# Mutational analysis of a nanobody designed against OGG1

The target was N-glycosylase/DNA lyase OGG1 from Arabidopsis thaliana.

Target sequence: MKRPRPTSQPSISSTVKPPLSPPVTPILKQKLHRTGTPKWFPLKLTHTELTLPLTFPTGQTFRWKKTGAIQYSGTIGPHLVSLRQRPGDDAVSYCVHCSTSPKSAELALLDFLNAEISLAELWSDFSKKDPRFGELARHLRGARVLRQDPLECLIQFLCSSNNNIARITKMVDFVSSLGLHLGDIDGFEFHQFPSLDRLSRVSEEEFRKAGFGYRAKYITGTVNALQAKPGGGNEWLLSLRKVELQEAVAALCTLPGVGPKVAACIALFSLDQHSAIPVDTHVWQIATNYLLPDLAGAKLTPKLHGRVAEAFVSKYGEYAGWAQTLLFIAELPAQKTLLQSFSQPINKLDESAEVNETSCDTLKP

Starting nanobody (VHH, numbered sequentially along the chain): QVQLVESGGGLVQPGGSLRLSCAASGFTFSSYEMTWVRQAPGKGPEWIATIGTAGDTMRDDSTKGRFTISRDNAKNTLYLQMTSLKPEDTALYYCAREGYSDSSDYEPFDYRGPGTQVTVSS

Folding the sequences together gives this model.
Amino acid sequence: MKRPRPTSQPSISSTVKPPLSPPVTPILKQKLHRTGTPKWFPLKLTHTELTLPLTFPTGQTFRWKKTGAIQYSGTIGPHLVSLRQRPGDDAVSYCVHCSTSPKSAELALLDFLNAEISLAELWSDFSKKDPRFGELARHLRGARVLRQDPLECLIQFLCSSNNNIARITKMVDFVSSLGLHLGDIDGFEFHQFPSLDRLSRVSEEEFRKAGFGYRAKYITGTVNALQAKPGGGNEWLLSLRKVELQEAVAALCTLPGVGPKVAACIALFSLDQHSAIPVDTHVWQIATNYLLPDLAGAKLTPKLHGRVAEAFVSKYGEYAGWAQTLLFIAELPAQKTLLQSFSQPINKLDESAEVNETSCDTLKP
Amino acid sequence: QVQLVESGGGLVQPGGSLRLSCAASGFTFSSYEMTWVRQAPGKGPEWIATIGTAGDTMRDDSTKGRFTISRDNAKNTLYLQMTSLKPEDTALYYCAREGYSDSSDYEPFDYRGPGTQVTVSS
Repeated sequence: MKRPRPTSQPSISSTVKPPLSPPVTPILKQKLHRTGTPKWFPLKLTHTELTLPLTFPTGQTFRWKKTGAIQYSGTIGPHLVSLRQRPGDDAVSYCVHCSTSPKSAELALLDFLNAEISLAELWSDFSKKDPRFGELARHLRGARVLRQDPLECLIQFLCSSNNNIARITKMVDFVSSLGLHLGDIDGFEFHQFPSLDRLSRVSEEEFRKAGFGYRAKYITGTVNALQAKPGGGNEWLLSLRKVELQEAVAALCTLPGVGPKVAACIALFSLDQHSAIPVDTHVWQIATNYLLPDLAGAKLTPKLHGRVAEAFVSKYGEYAGWAQTLLFIAELPAQKTLLQSFSQPINKLDESAEVNETSCDTLKP
Repeated sequence: QVQLVESGGGLVQPGGSLRLSCAASGFTFSSYEMTWVRQAPGKGPEWIATIGTAGDTMRDDSTKGRFTISRDNAKNTLYLQMTSLKPEDTALYYCAREGYSDSSDYEPFDYRGPGTQVTVSS
């Protein structure tokens, strides 16, 4: 990952751009190749760099499906891929079911996984800064932050407001069905995510009939706002990778349905903003327990969102969003039960049995 | 004061039916999406269905259409009609109010009821 060195001059990147776009070939003009019995190849990421159950079903994406006991499948642009990790294997394996080419699929997969970022190096640094992180990390290795397409990430997280993971997933499945069908795996249909143009042809009424509720207005409003951006809405979203986090969040919050938490999700999971902190009730509890104890018992407000984010960045540095992601995963019910068995030789659960009416998704108990 | 109170649970044989109710008070019921969730012992919460303010619904596929959510806004009551019940349906069933916002919601807490137990066994 490239970072400019800190200099004596503030960056003015927020006012400069054309967004550099890699040349984007419209998907409908590229030939897709489908494979009925694809071969498996090793991906150069060990289990300590990628653990599938700690990466995919954790609320950063809703478009990847568990398609076998040790297998997850999803799409990246025009590519339909599966990942698996056999017990005893050091590396994760992948296969390509549909793609423009096998090489393009592999490159897209590595980019999607942020594979150039060493999780081991980050977690070593976090552990030096916070021994609690070190204890959790020993048991929860391989929780990566994905690098999603910005439009895809944006629409997914518009569905996430005041919503539960299962309902979000069903909404995202509907949106995905608007795109090109790429194949079926384990009874699931997989589609390339629809283009901004395709999304613009779905009315608010159609989304409401599909069960989106008030989110229908946010989706159609955001699609309209993106289509009005000079140079195009996809290019506008990509340009936010090159500005300061505060500018990216402010820009995202101009979109219907995007508040600070949703903006931070998009920034962290699609815009290379590694210090973004999506603040919800779990993250609030972590922050008040360990970083801002003077605020214990206070109600999370929009003004306090910035204070929580600043506390995480002060503690963990420029990759604080990756640290926060692990701390969040550690609070999920499956991981919490496992972690308590390591830290408690006897007796009662530390964690109250009423844990978690709240989830990573801002949603239901 | 927001309150949600579930009723209608109980012991039922496999293949049987139950109708759960959730009485709502302390808020404008018709302005909120409402949800049924269940939680079996030792498992995480499982979304069943949501009904919107216009009566539009979305259901989890795992119940295969055996469960139907509905609402009566004049009575401030949410319903879950369950049919063809199976032992796997044994759980605590509770209703919840979805939060509402014109942007990302900062509410750290959805309101839910204490739940009503459904036990399906012969």

All structures and binding effects were model predictions, and experiments might show otherwise.

Candidate 1. On a first assessment, G99F seemed neutral for predicted binding. In the binder's CDR3, Gly99 had made a backbone hydrogen bond to target Asn162, whereas Phe99 packed against that residue. The pose shifted, and gains and losses elsewhere may have offset one another. The starting design remained the current lead.

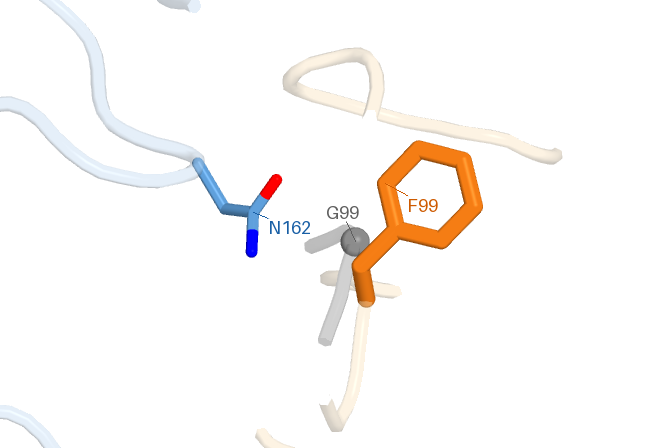
G99F beside target Asn162, with the old side chain in gray, the new one in orange and the target in blue. Only one of the repeated predictions is pictured each time, with dashes for its possible hydrogen bonds; the text goes by what most predictions agree on, which may be fewer bonds.

Candidate 2. Adding R97K+F109W was predicted to make binding much tighter, and this became the current lead. In CDR3, neither arginine nor lysine at position 97 held a steady target contact. Phe109 had also lacked one, but Trp109 rested against target Asn164 in a shifted pose. The larger ring may have supplied useful reach, although neither mutation was tested alone.

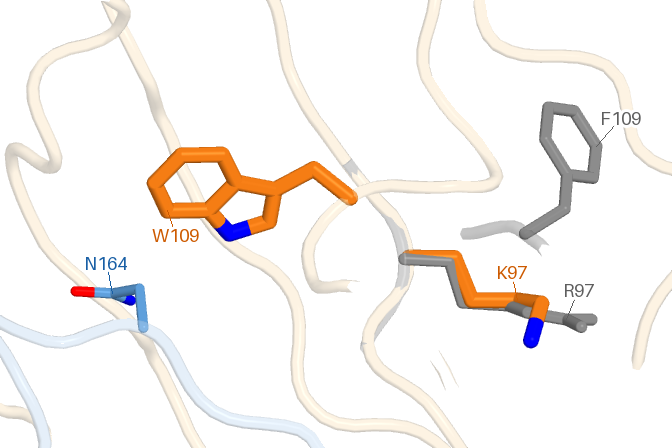
R97K+F109W with target Asn164, the old binder superimposed on the new pose.

Candidate 3. For E33Y+E107L, predicted binding was sharply down, and the pair was dropped. CDR1 Glu33 had formed salt bridges with target Arg167 and Arg215, and CDR3 Glu107 had hydrogen-bonded to target Thr281. The mutant could not be placed reliably. Losing the negative charge paired with two arginines was a plausible cause, but leucine also removed a hydrogen-bonding side chain.

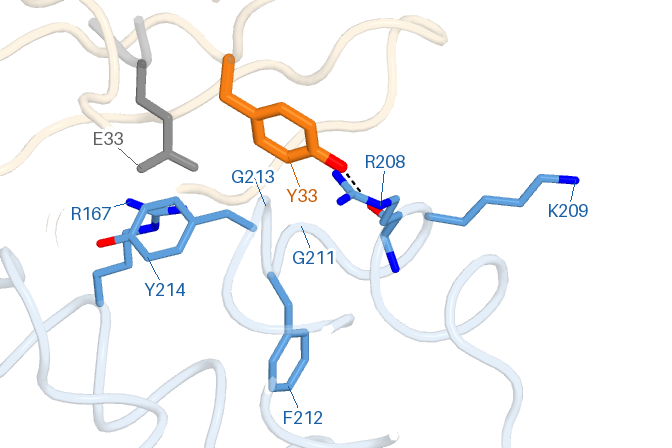
E33Y among target residues including Arg167, Arg208 and Tyr214.

Candidate 4. Y100Q+S103F appeared slightly beneficial to modelled binding, and both CDR3 mutations were carried forward. Binder Tyr100 had made a backbone hydrogen bond to target Asn162, while Gln100 only grazed target Asn162 and Tyr214. Binder Ser103 had scarcely reached Asn162, whereas Phe103 lay against target Gly259 as the pose moved. The added packing may have narrowly outweighed the lost bond.

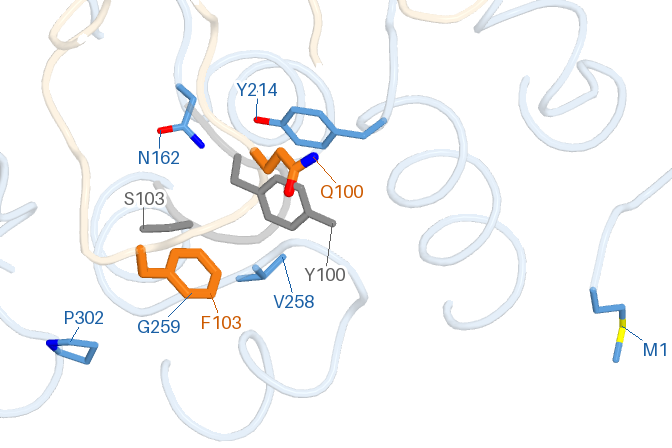
Y100Q+S103F with target residues including Asn162, Tyr214 and Gly259.

Candidate 5. R59Y+W109F seemed to hurt predicted binding severely and was not kept. CDR2 Arg59 had only brushed target Lys170, and CDR3 Trp109 had packed against target Asn164. No dependable pose emerged, so there were no new contacts to interpret, and the loss could not be assigned to either mutation.

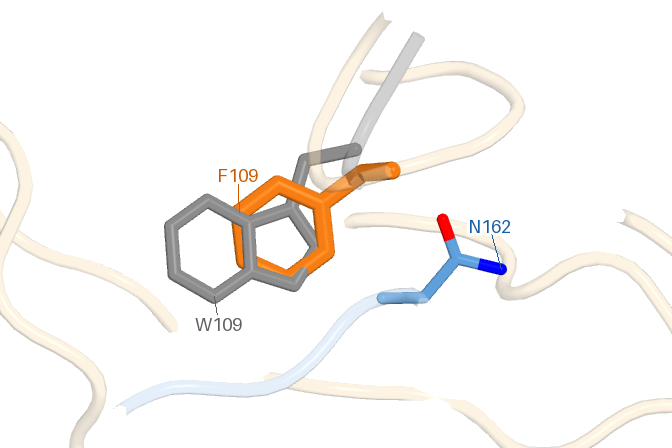
W109F with target Asn162, the old binder superimposed on the new pose.

Candidate 6. Introducing W109F+Y111V was expected to make binding much weaker, leaving the current lead unchanged. In a shifted pose, binder Phe109 preserved the contact with target Asn164 and added target Ser359 and Cys360. CDR3 position 111 had no stable partner before or after. These contacts did not explain the decline.

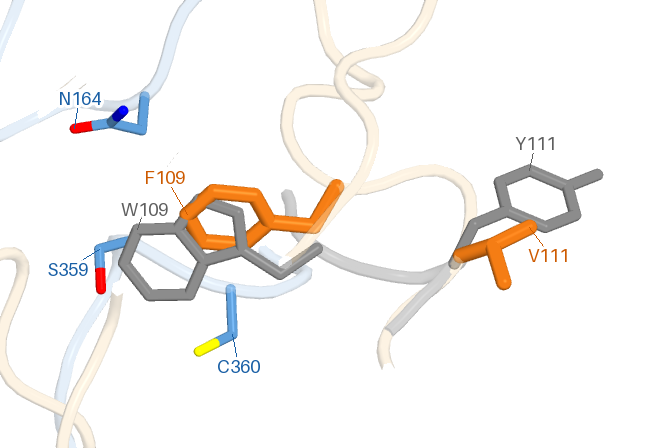
W109F+Y111V with target Asn164, Ser359 and Cys360, the old binder superimposed on the new pose.

Candidate 7. With E98Q+W109F, computed binding was up, and this became the current lead. CDR3 Gln98, like the glutamate before it, lightly touched target Asn162 and Arg167, and binder Phe109 maintained the packing against target Asn164. The pose moved, and binder Glu107 stopped packing against target Thr281. Since W109F had twice accompanied large losses, neutralizing position 98 was a possible source of the gain, but it was not isolated and the contacts offered no clear mechanism.

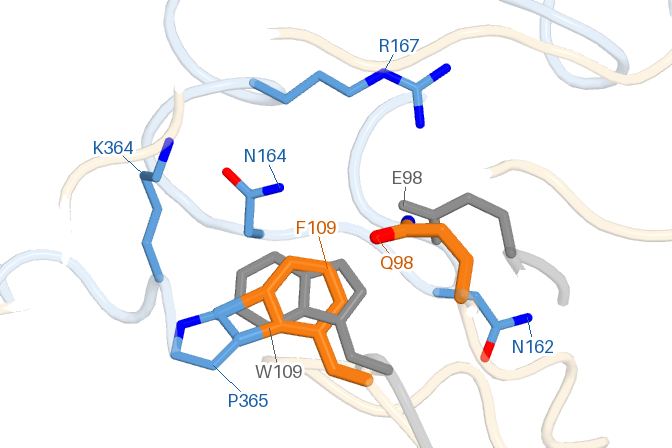
E98Q+W109F with target residues including Asn162, Asn164 and Arg167.

Candidate 8. M58W+E107L+F109L appeared highly detrimental to predicted binding and was discarded. CDR2 Met58 had nestled against target Lys170, Met171 and Gly211. In CDR3, Glu107 had made marginal contact with target Asn163 and Thr362, and Phe109 had leaned on target Asn164. The mutant's placement was uncertain. A rigid tryptophan might not fit where flexible methionine did, though either leucine could also have contributed.

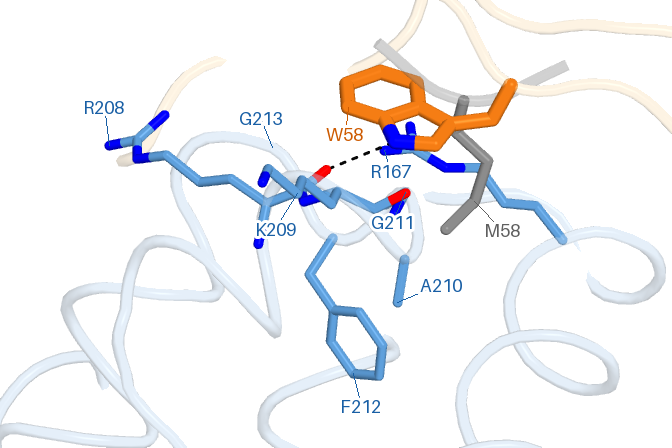
M58W with target Arg167 and the segment from Arg208 to Gly213.

Candidate 9. Y106L+F109V seemed to hurt modelled binding, so the current lead stood. CDR3 Tyr106 had hydrogen-bonded to the backbone of target Gly59 and packed against target Phe62 and Ile168. In the altered pose, Leu106 instead met target Leu300, Thr301 and Pro302, while binder position 109 moved from target Asn164 to Glu354. Binder Pro108 also left target Asn162 and Asn163. The smaller aliphatic side chains may have failed to seat the loop as the rings had.

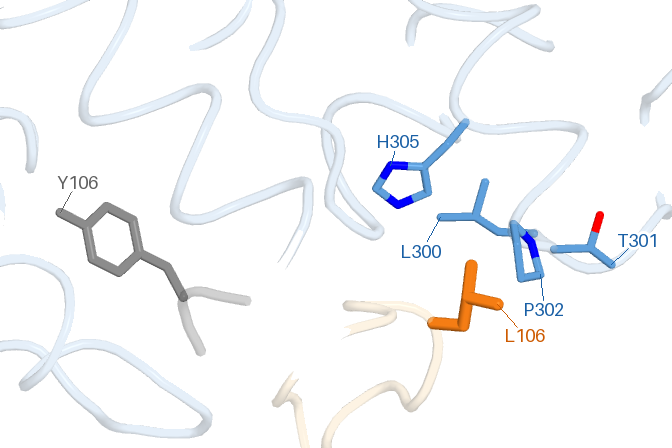
Y106L with target Leu300, Thr301, Pro302 and His305, the old binder superimposed on the new pose.

Candidate 10. Adding R59Y+T63V+K97R+Q100H was predicted to tighten binding, and all four mutations were kept. CDR2 position 59 still only skimmed target Lys170, as CDR3 position 100 did target Asn162. Framework position 63 and CDR3 position 97 remained without steady contacts. Elsewhere, binder Tyr106 gained backbone hydrogen bonds to target Asp280 and His282, suggesting an indirect effect on the loop that could not be traced to one mutation.

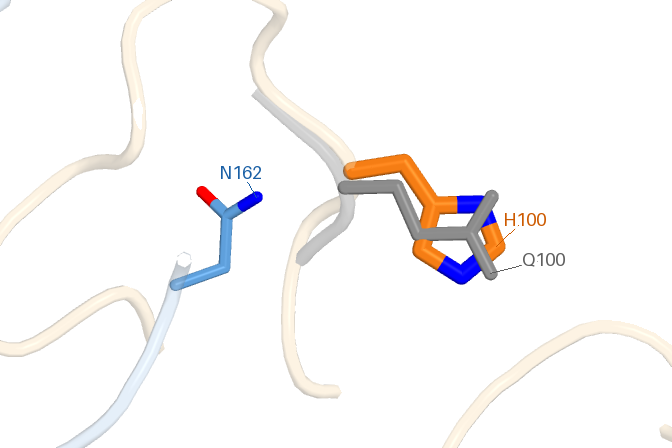
Q100H beside target Asn162.

Candidate 11. For Q98E+D105N, predicted binding fell steeply, and the pair was rejected. CDR3 Asp105, despite lying near the like charge of target Asp280, had hydrogen-bonded with target Asn162, Asn163 and Thr281. Asn105 retained only a glancing contact with Asn162 as the pose shifted. Binder position 98 traded a hydrogen bond to the backbone of target Asn162 for a salt bridge with target Arg167. That ion pair apparently could not compensate for the disrupted polar network.

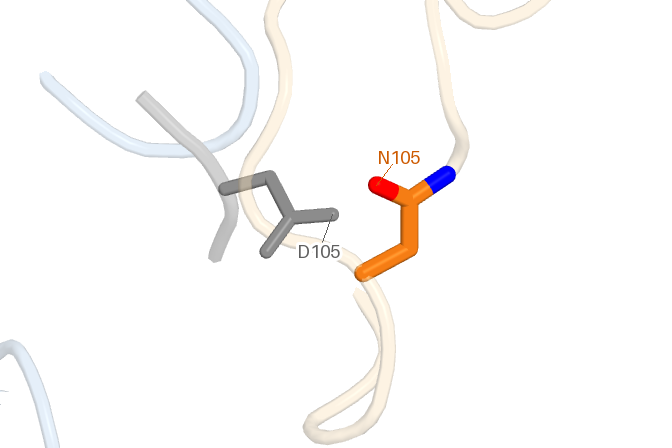
D105N, with the old binder superimposed on the new pose and no target residue near enough to draw.

Candidate 12. Y106F+Y111V appeared beneficial to computed binding and gave a new current lead. Binder Phe106 lost the tyrosine's backbone hydrogen bonds to target Asp280 and His282, but extended its packing from target Ile165 and Phe328 to include Gly59, Phe62 and Ile168. Binder Phe103 gained a backbone-to-backbone hydrogen bond with target Thr281. Removing the hydroxyl plausibly suited the largely nonpolar site, although binder Val111, which like Tyr111 lacked a steady contact, may have acted indirectly.

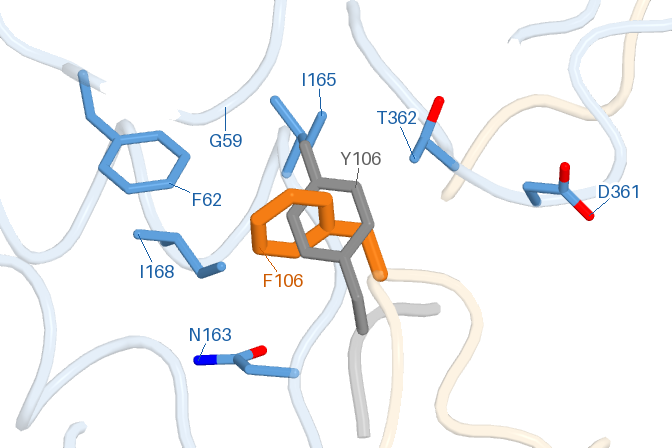
Y106F among target residues including Gly59, Phe62, Ile165 and Ile168.

Candidate 13. S104D+F106Y+V111Y seemed to hurt predicted binding and was not adopted. In CDR3, Asp104 lost the serine's hydrogen bond to the backbone of target Asn162 and packed against target Ser161 and Val262, keeping its own backbone bond to target Lys261. Binder Tyr106 recovered its backbone bonds but withdrew from target Gly59, Phe62 and Ile168, and position 111 stayed unengaged. This was consistent with a preference for Phe106, although the added charge at 104 confounded the comparison.

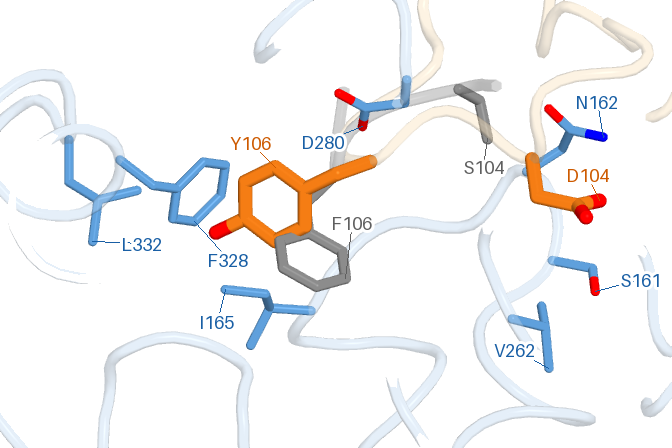
S104D+F106Y with target residues including Ser161, Asn162, Ile165, Val262, Asp280 and Phe328.

Candidate 14. Introducing A54F+S101N was expected to make binding slightly weaker, and the current lead was retained. CDR2 Ala54 had lacked a stable partner, whereas Phe54 packed against target Arg208 and made a backbone hydrogen bond to target Gln9. CDR3 Asn101 preserved the serine's backbone bond to target Asn162. However, binder Phe103 and Ser104 lost their hydrogen bonds to target Thr281 and Asn162, respectively, which may have outweighed the new contacts.

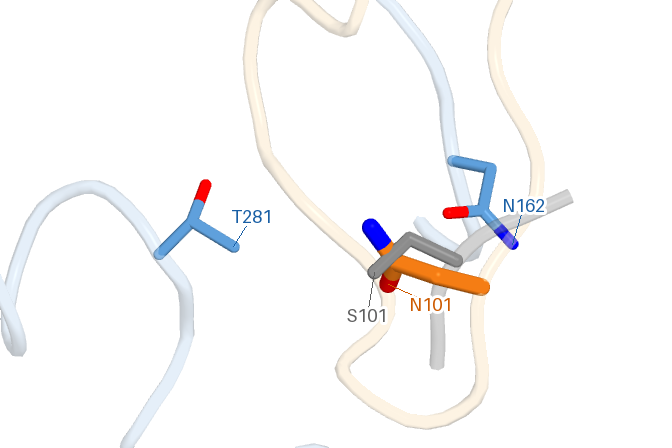
S101N with target Asn162 and Thr281.

The best design overall was candidate 12, which differed from the start by R59Y+T63V+E98Q+Y100H+S103F+Y106F+Y111V. Positions 97 and 109 had returned to their original residues. Its predicted binding was far better than that of the starting nanobody, and its interface was modelled with confidence.

Final sequence: QVQLVESGGGLVQPGGSLRLSCAASGFTFSSYEMTWVRQAPGKGPEWIATIGTAGDTMYDDSVKGRFTISRDNAKNTLYLQMTSLKPEDTALYYCARQGHSDFSDFEPFDVRGPGTQVTVSS

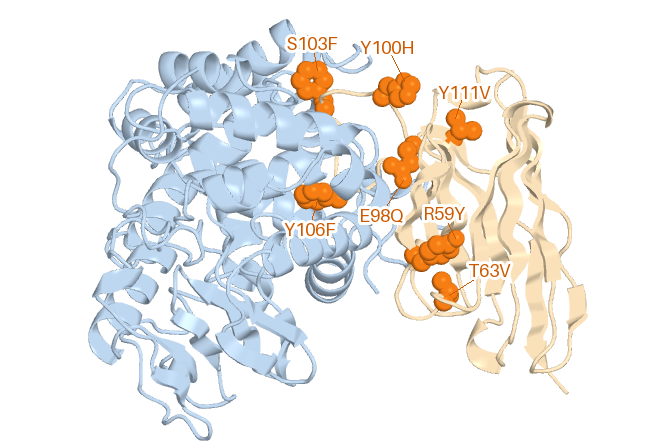
The whole final complex, with the target in pale blue, the binder in pale orange and side chains differing from the start as orange spheres.

Taken together, the predictions favored a binder that met the target's basic patch with acidic side chains: Glu33 against target Arg167 and Arg215, and Asp61 against target Lys170. Binder Trp47, Thr50 and the flexible Met58 supplied packing around that patch. In CDR3, the favored design used neutral polar residues (Gln98, Ser101 and Ser104) to hydrogen-bond with target Asn162, and Asp105 to bond with target Thr281. Aromatic rings flanked this network, with binder Phe103 against target Leu300 to Pro302 and His305, Phe106 in the nonpolar site around target Phe62, Ile165, Ile168 and Phe328, and Phe109 against target Asn164 and Leu363.

The predictions disfavored combinations that removed the acid at binder position 33 or 105, enlarged Met58, replaced the rings at 106 and 109 with aliphatic groups, or placed an acid at 104 while restoring Tyr106 and Tyr111. Because these mutations came in groups, the preferences at individual positions remained inferences. Additional contacts alone did not ensure better predicted binding, particularly when existing CDR3 hydrogen bonds were lost.